The target is a DUF4429 domain-containing protein from Ignavibacteriota, possibly just one domain of it, and the binder is an antibody Fv.

Target sequence: MLYSIPFSFPETYGGLAETDGIARFDGEHLTLEFQVRDSVFGVVKSEVKEITLPVEEIATVHYKRGRFSGRLSIRSHKIVQEIPVQKGGEFILSFKRRHRDEGEEFASILQLRVSEAKLRRLEGE

Starting design: VH: EVQLVESGGGLVQPGRSLTLSCGASGFTFSSYRMHWVRQAPGKGLEWVSGIDRSGRFAGYADSVKGRFIISRDNAKNSLYLHMRSLTAEDTALYYCAKNNEGGRILHTGLSYWGQGTLVTVSS VL: QSVLTQPPSVSAAPGQKVAISCSGSTSKIASNDVSWYQQFPGTAPKLLLYDDNKRPSGIPDRFSGSKSGTSATLGITGLQTGDEAVYFCSTYLYFAFVLLFGGGTKLTVL

The two are predicted to dock like this:
Amino acid sequence: MLYSIPFSFPETYGGLAETDGIARFDGEHLTLEFQVRDSVFGVVKSEVKEITLPVEEIATVHYKRGRFSGRLSIRSHKIVQEIPVQKGGEFILSFKRRHRDEGEEFASILQLRVSEAKLRRLEGE
Amino acid sequence: EVQLVESGGGLVQPGRSLTLSCGASGFTFSSYRMHWVRQAPGKGLEWVSGIDRSGRFAGYADSVKGRFIISRDNAKNSLYLHMRSLTAEDTALYYCAKNNEGGRILHTGLSYWGQGTLVTVSS
Amino acid sequence: QSVLTQPPSVSAAPGQKVAISCSGSTSKIASNDVSWYQQFPGTAPKLLLYDDNKRPSGIPDRFSGSKSGTSATLGITGLQTGDEAVYFCSTYLYFAFVLLFGGGTKLTVL
């Protein structure tokens, strides 16, 4: 089963640039496609980048549903160099207001699979 | 100049398989999401399947899920539709279509459509 | 499976204006971008509008789009006999990776 949702990375370049992204989850891999554009004129500043994380590389998942947006916080076991804004190995996917409910479902499915992968690792030692 | 040329259609018996191809030229194929859309004679448009730029992510209409497989070969600028277990309800003109703006993450409409290839499923 | 509803037909005289509606659920219309297509008999569809109201190059500004709640509207002003065609709305559901089409509206010019 495939889930996808538009996202942005918050607080890119002090608000002078924005990201447009699609996050995809197939039950085993989280894939992030994104590009950077200028906030004022909307001019595309980068090629499309693609990052793939297996659920085994994801340490924590937390979703905060706000009134005007949803924010999905993800901490990976290893730093993902291509992600433009990270703090302590954690990055945030921001969802627009219109996608908050889908964001909550996306986060729930991702968290379930991350938890299942942790259990398999502990059982296999 | 953008061109999308579908091929592989024809007359086929129910239960059989068929592979459609779409050859692309005049644009950077690997930068575009691609779709198959079909139209039964005298009917409206029905989206069949779509595939992302890398070929890793695909979506399918419920009517074809489990029977059809979309794929692409970016080195050959080609899009494919592998159709199995065909029925009379799959009879249609099959269009290959691309998104309007390449290199864009978000959907931008289907800007260019080929001429279509006719698939007829009949005994 | 079609969940986008369009009137089967509309008509008006040359020089007049028409509006073609596309109705669906809030999640399909309000939450996702709408595209519109024109199809003449025996030809492939042509993109008229995307992102609710953006015109690709070559589409005149007498074609316009709007969206309110669960409904999207294609507006055509200054009708010409050459506008006689079938018009389809479409929306892309990102979460399900699904593209939907409306049933189509046949426009007759007088």

H: and L: mark the binder's heavy and light chains, each numbered sequentially; unprefixed residues are the target's. CDR-H3 and CDR-H2 lie across the target's strands, CDR-L3 reaches its N-terminal strand and a helix, and CDR-L1 meets the Arg98 loop. Every structure and effect on binding here comes from computation, not experiment. Each round modifies the parent sequence, the best design so far.

## Round 1

L:Ser31 grazes Arg98 and His99, while L:Phe95 packs against Tyr3, Glu102, Glu105 and Phe106. Is a variant with aspartate in place of L:Ser31 and threonine in place of L:Phe95 worth ordering?

Result: No; predicted binding drops sharply. No reliable pose emerges. Losing the aromatic ring may matter, but the substitutions cannot be separated.

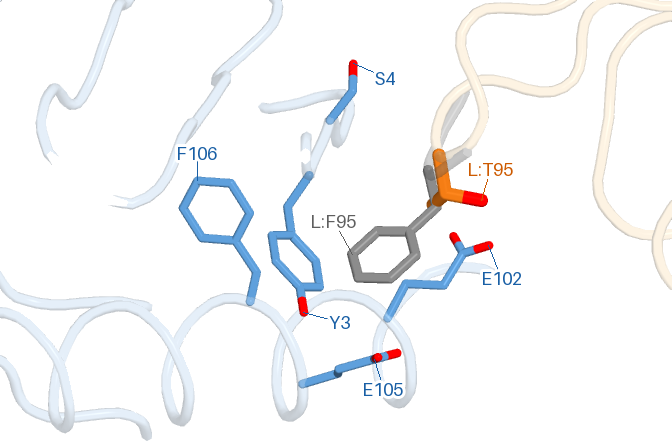
Threonine in place of L:Phe95 near Tyr3 and Phe106, with the old side chain gray, the new orange and the target's residues blue. Only one of the repeated predictions is pictured each time, with dashes for its possible hydrogen bonds; some don't hold up in repeat predictions, and the text doesn't count them.

## Round 2

H:Arg104 only brushes Gln35 and Val44. With leucine in its place and tryptophan in place of L:Ser31, does the binder hold the target better or worse?

Result: Far worse, by prediction. The model cannot place the binder confidently, which the slight original contacts do not explain.

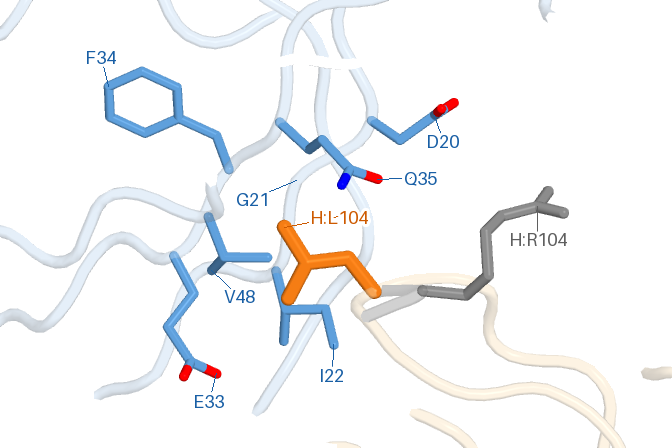
Leucine in place of H:Arg104, with Asp20 and Gln35.

## Round 3

H:Ile105 packs against Asp20 to Ile22, Glu33 to Gln35 and Val48, and its backbone hydrogen-bonds to Gln35. L:Asn32 skims His99. Tighter or looser with serine in place of H:Ile105 and glutamine in place of L:Asn32?

Result: Much looser in the model, with no dependable pose. Serine is probably too small and polar for isoleucine's niche, though glutamine may contribute.

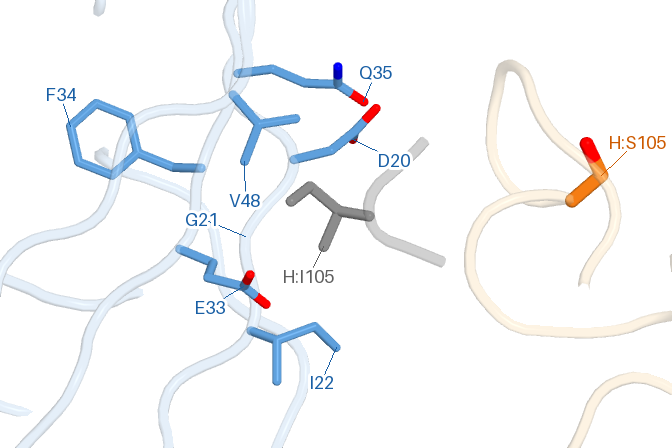
Serine in place of H:Ile105, laid onto the parent's pose, with Ile22, Phe34 and Val48.

## Round 4

H:Ser54 grazes Glu50, L:Phe97 rests on Leu2, and L:Phe95 adds a backbone hydrogen bond with Ser4 to its packing. Do alanine in place of H:Ser54, asparagine in place of L:Phe95 and tyrosine in place of L:Phe97 strengthen or weaken the complex?

Result: They are predicted to weaken it. H:Ala54 makes no lasting contact and L:Tyr97 keeps Leu2. L:Asn95 retains only Glu102, making its lost contacts the likeliest cause.

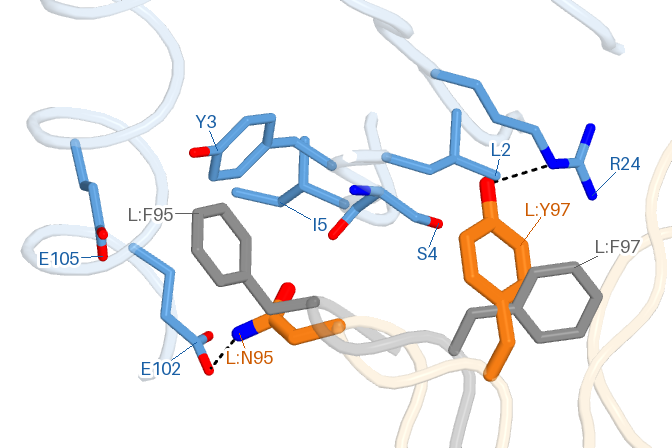
Asparagine in place of L:Phe95 and tyrosine in place of L:Phe97, with Leu2, Tyr3 and Glu102.

## Round 5

H:Arg33 sits near the similarly charged Arg24. What happens with tyrosine in its place and lysine in place of L:Phe95, which lies against Tyr3 and the helix?

Result: Predicted binding is roughly unchanged, and the parent sequence stays. H:Tyr33 packs against and hydrogen-bonds to Arg24 and Glu33. L:Lys95 keeps Tyr3 and forms a salt bridge with Glu105. These gains may offset losses at Phe106, Ser4 and elsewhere, including H:Gly103's bond to Gln35.

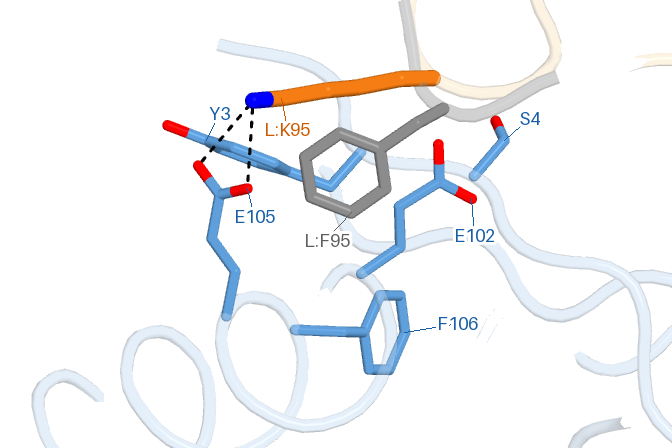
Lysine in place of L:Phe95, with Tyr3, Glu105 and Phe106.

## Round 6

At the same sites, facing Arg24 and the helix respectively, are alanine in place of H:Arg33 and glutamate in place of L:Phe95 worth ordering?

Result: No; computed binding falls steeply, and the pose is uncertain. Glu102 and Glu105 plausibly repel glutamate where they accept lysine, while alanine cannot offer tyrosine's contacts.

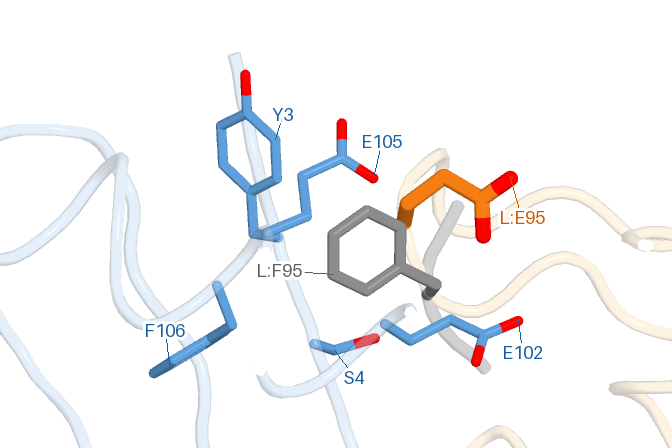
Glutamate in place of L:Phe95, with Glu102 and Glu105.

## Round 7

H:Arg104 lightly touches Gln35 and Val44, as L:Ser31 does Arg98 and His99. Is binding better or worse with histidine in place of H:Arg104 and asparagine in place of L:Ser31?

Result: Better, as modelled, and both enter the parent sequence. H:His104 packs against and hydrogen-bonds to Asp20, and L:Asn31 packs against Arg98. H:Leu106 also gains Asp20, though H:Ile105 loses Ile22. Firmer contact at either site could explain the gain.

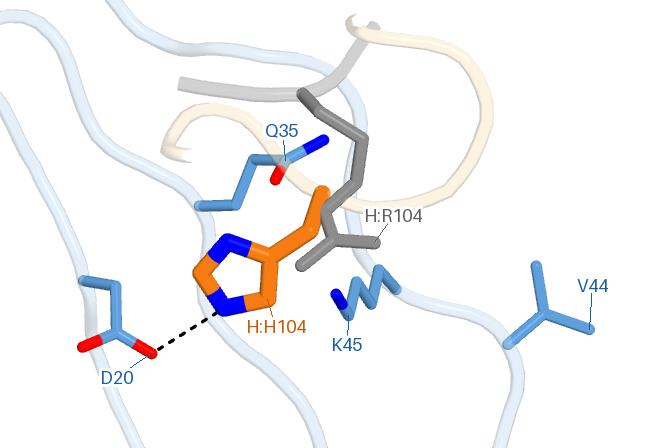
Histidine in place of H:Arg104, with Asp20 and Gln35.

## Round 8

H:Ile105 hydrogen-bonds to Gln35 through its backbone, and L:Asn31 lies against Arg98. Tighter or looser with proline in place of H:Ile105 and arginine in place of L:Asn31?

Result: Looser, the model predicts. L:Arg31 trades Arg98 for a salt bridge with Asp101. Proline still packs broadly but loses the Gln35 bond, probably because it has no backbone NH to donate.

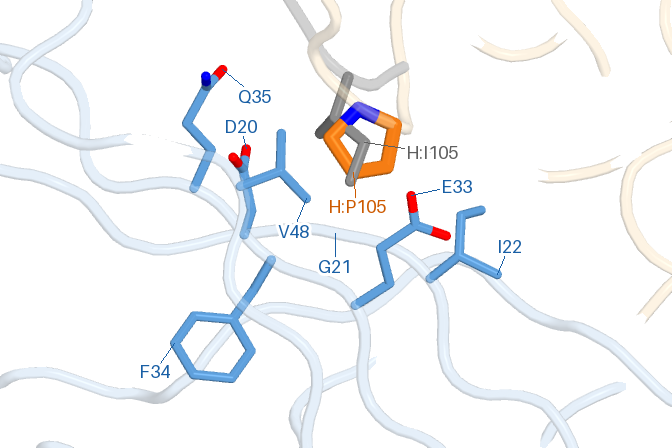
Proline in place of H:Ile105, with Ile22, Phe34 and Gln35.

## Round 9

H:His104 hydrogen-bonds to Asp20. Does arginine in its place, with proline in place of H:Ile105 and arginine in place of L:Asn31, strengthen or weaken the complex?

Result: The modelled complex weakens. H:Arg104 pairs with Asp20 but approaches the positive Arg37, and L:Arg31 pairs with Asp101. These salt bridges apparently cannot make up for the lost Gln35 and Arg98 contacts.

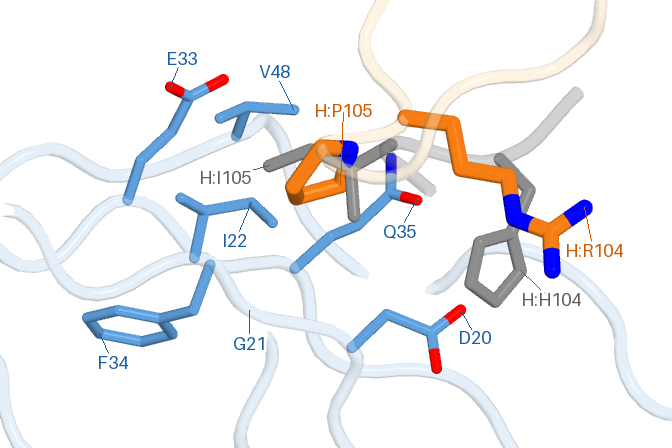
Proline in place of H:Ile105 and arginine in place of H:His104, with Asp20 and Gln35.

## Round 10

H:Arg33 now grazes Ile22 and Arg24, H:Ser54 skims Glu50, and L:Asn31 rests on Arg98. What happens with histidine in place of H:Arg33, threonine in place of H:Ser54 and glutamate in place of L:Asn31?

Result: Predicted binding gets weaker. H:His33 and H:Thr54 make little or no contact. L:Glu31 keeps Arg98 but nears Asp101 and Glu102, which probably repel it. H:Arg53's salt bridge with Glu33 and H:His104's hold on Asp20 also disappear.

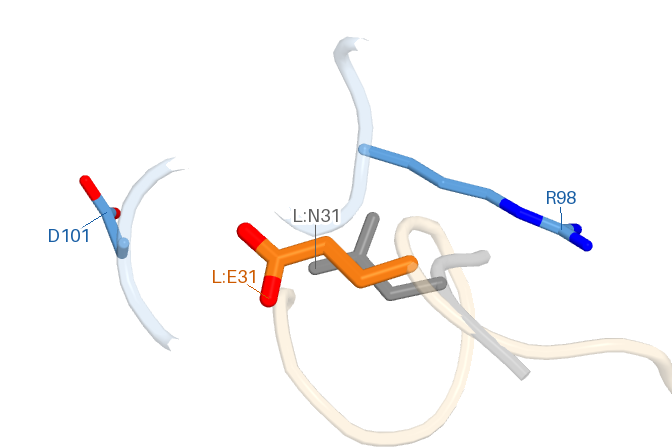
Glutamate in place of L:Asn31, with Arg98 and Asp101.

## Round 11

H:His104 bonds to Asp20 and H:Ile105 to Gln35. Are arginine in place of H:His104 and proline in place of H:Ile105 worth ordering, with L:Asn31 retained?

Result: No; binding is expected to drop. Arginine again pairs with Asp20 near Arg37, and proline lacks the Gln35 bond. The drop occurs without L:Arg31, so suspicion falls on proline, shared with rounds 8 and 9.

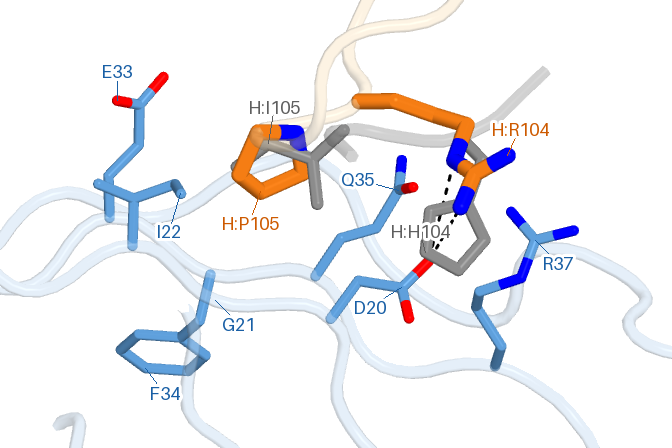
Proline in place of H:Ile105 and arginine in place of H:His104, with Asp20, Gln35 and Arg37.

## Round 12

H:Asp52 sits near the negative Glu50; L:Ala30 and L:Ala96 have no lasting target contact. With threonine in place of H:Asp52, glutamate in place of L:Ala30 and lysine in place of L:Ala96, does the variant bind better or worse than the parent sequence?

Result: Better, by prediction, and all three join the parent sequence. H:Thr52 brushes Arg24 and Glu33, while the light-chain pair stays out of contact. H:Arg56 gains packing and a hydrogen bond with the target's Thr52, and H:Ile105 regains Ile22, though L:Tyr94 loses its Ser4 bond. Relief of charge repulsion is a plausible cause, but is not tested alone.

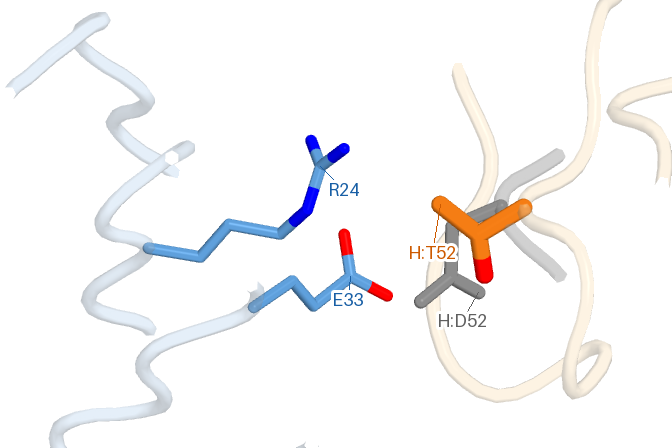
Threonine in place of H:Asp52, with Arg24 and Glu33.

## Round 13

In this parent sequence, H:Ile105 still bonds to Gln35, and L:Asn31 both packs against Arg98 and hydrogen-bonds to its backbone. Tighter or looser with proline in place of H:Ile105 and arginine in place of L:Asn31?

Result: Looser in the model. Both hydrogen bonds go, as do H:Arg56's contacts with the target's Glu50 and Thr52. L:Arg31's bridge to Asp101 and extra packing by H:His104 and H:Leu106 seem insufficient compensation.

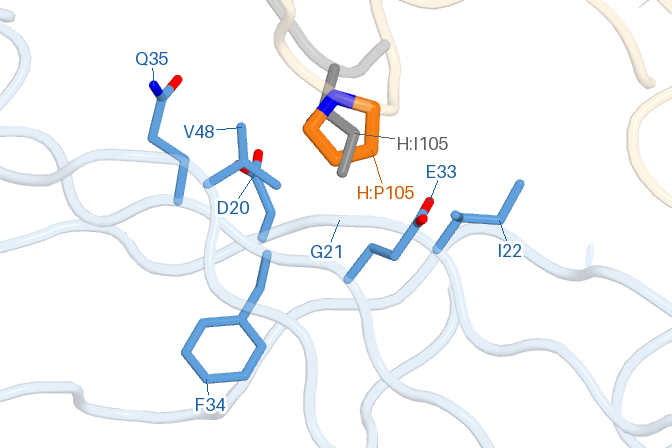
Proline in place of H:Ile105, with Ile22, Gln35 and Val48.

## Round 14

H:Asn99 makes no sustained target contact, and H:His104 packs against Asp20. Do aspartate in place of H:Asn99 and arginine in place of H:His104 strengthen or weaken the complex?

Result: They are predicted to strengthen it, and both enter the parent sequence. The restored H:Arg104 forms a salt bridge with Asp20 and packs against Val44 and, despite their like charges, Arg37. H:Asp99 stays off the target but could influence the loop, so the credit is unresolved. Arginine's success beside H:Ile105 further implicates proline in round 11.

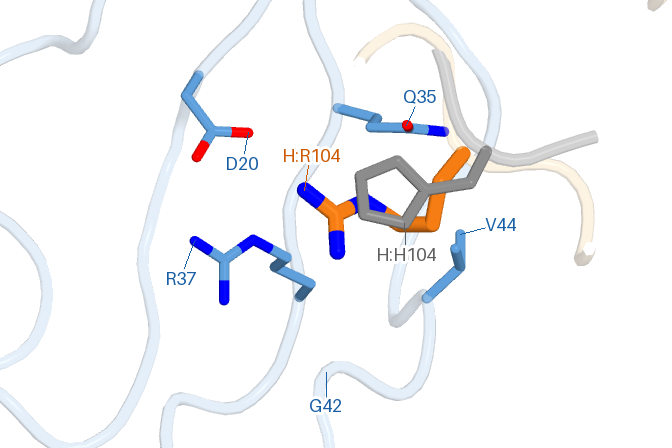
Arginine in place of H:His104, with Asp20, Arg37 and Val44.

## Round 15

H:Ile105 now packs against Gly21, Glu33 to Gln35 and Val48, keeping its backbone bond, and L:Asn31 rests on Arg98. What happens with proline in place of H:Ile105 and arginine in place of L:Asn31?

Result: Computed binding gets weaker. L:Arg31 again reaches Asp101, but both proline and H:Gly103 lack their bonds to Gln35, suggesting a less secure CDR-H3. H:Arg53 also loses its salt bridge with Glu50.

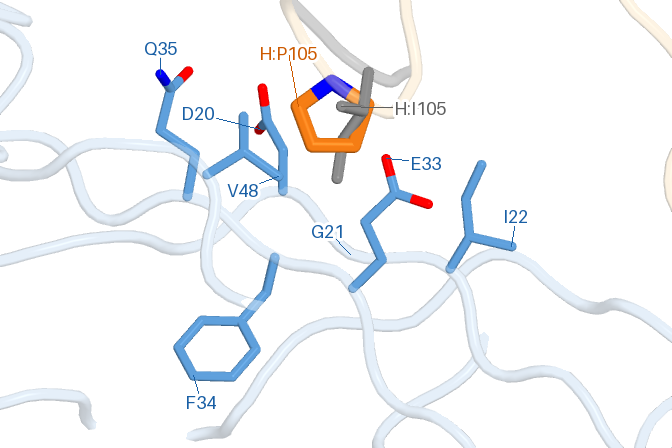
Proline in place of H:Ile105, with Phe34, Gln35 and Val48.

## What this target wants

The round 14 design is the best overall, with a confidently modelled interface and far better predicted binding than the start. It carries H:Thr52, H:Asp99, L:Glu30, L:Asn31 and L:Lys96.

Final design: VH: EVQLVESGGGLVQPGRSLTLSCGASGFTFSSYRMHWVRQAPGKGLEWVSGITRSGRFAGYADSVKGRFIISRDNAKNSLYLHMRSLTAEDTALYYCAKDNEGGRILHTGLSYWGQGTLVTVSS VL: QSVLTQPPSVSAAPGQKVAISCSGSTSKIENNDVSWYQQFPGTAPKLLLYDDNKRPSGIPDRFSGSKSGTSATLGITGLQTGDEAVYFCSTYLYFKFVLLFGGGTKLTVL

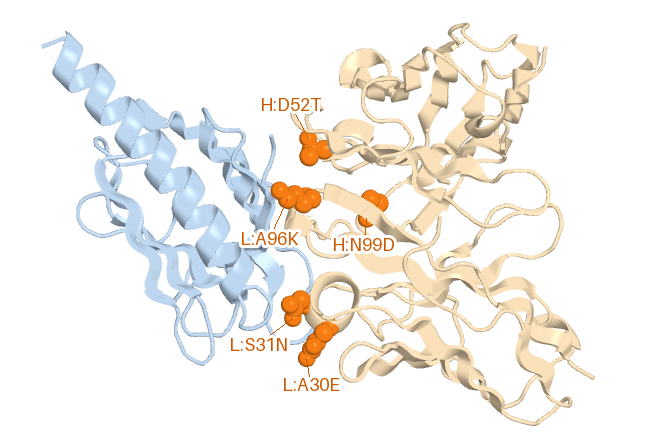
The whole final complex, target pale blue and binder pale orange, with side chains that differ from the start as orange spheres.

The predictions favor a CDR-H3 with hydrophobic H:Ile105 and H:Leu106 against the strands, backbone hydrogen bonds to Gln35, and arginine or histidine at H:104 to engage Asp20. In CDR-H2 they favor neutral H:Thr52, with H:Arg53 and H:Arg56 meeting Glu33 and Glu50, and H:Phe57 covering Leu2 and Arg24. In the light chain, they favor aromatic L:Phe95 against Tyr3 and Phe106, although lysine holds level when paired with H:Tyr33, and neutral, polar L:Asn31 beside L:Asp33's salt bridge with Arg98.

They disfavor proline or serine at H:105, short polar or acidic side chains at L:95, and charged or bulky ones at L:31. Because every round combines substitutions, each single-position preference remains an inference.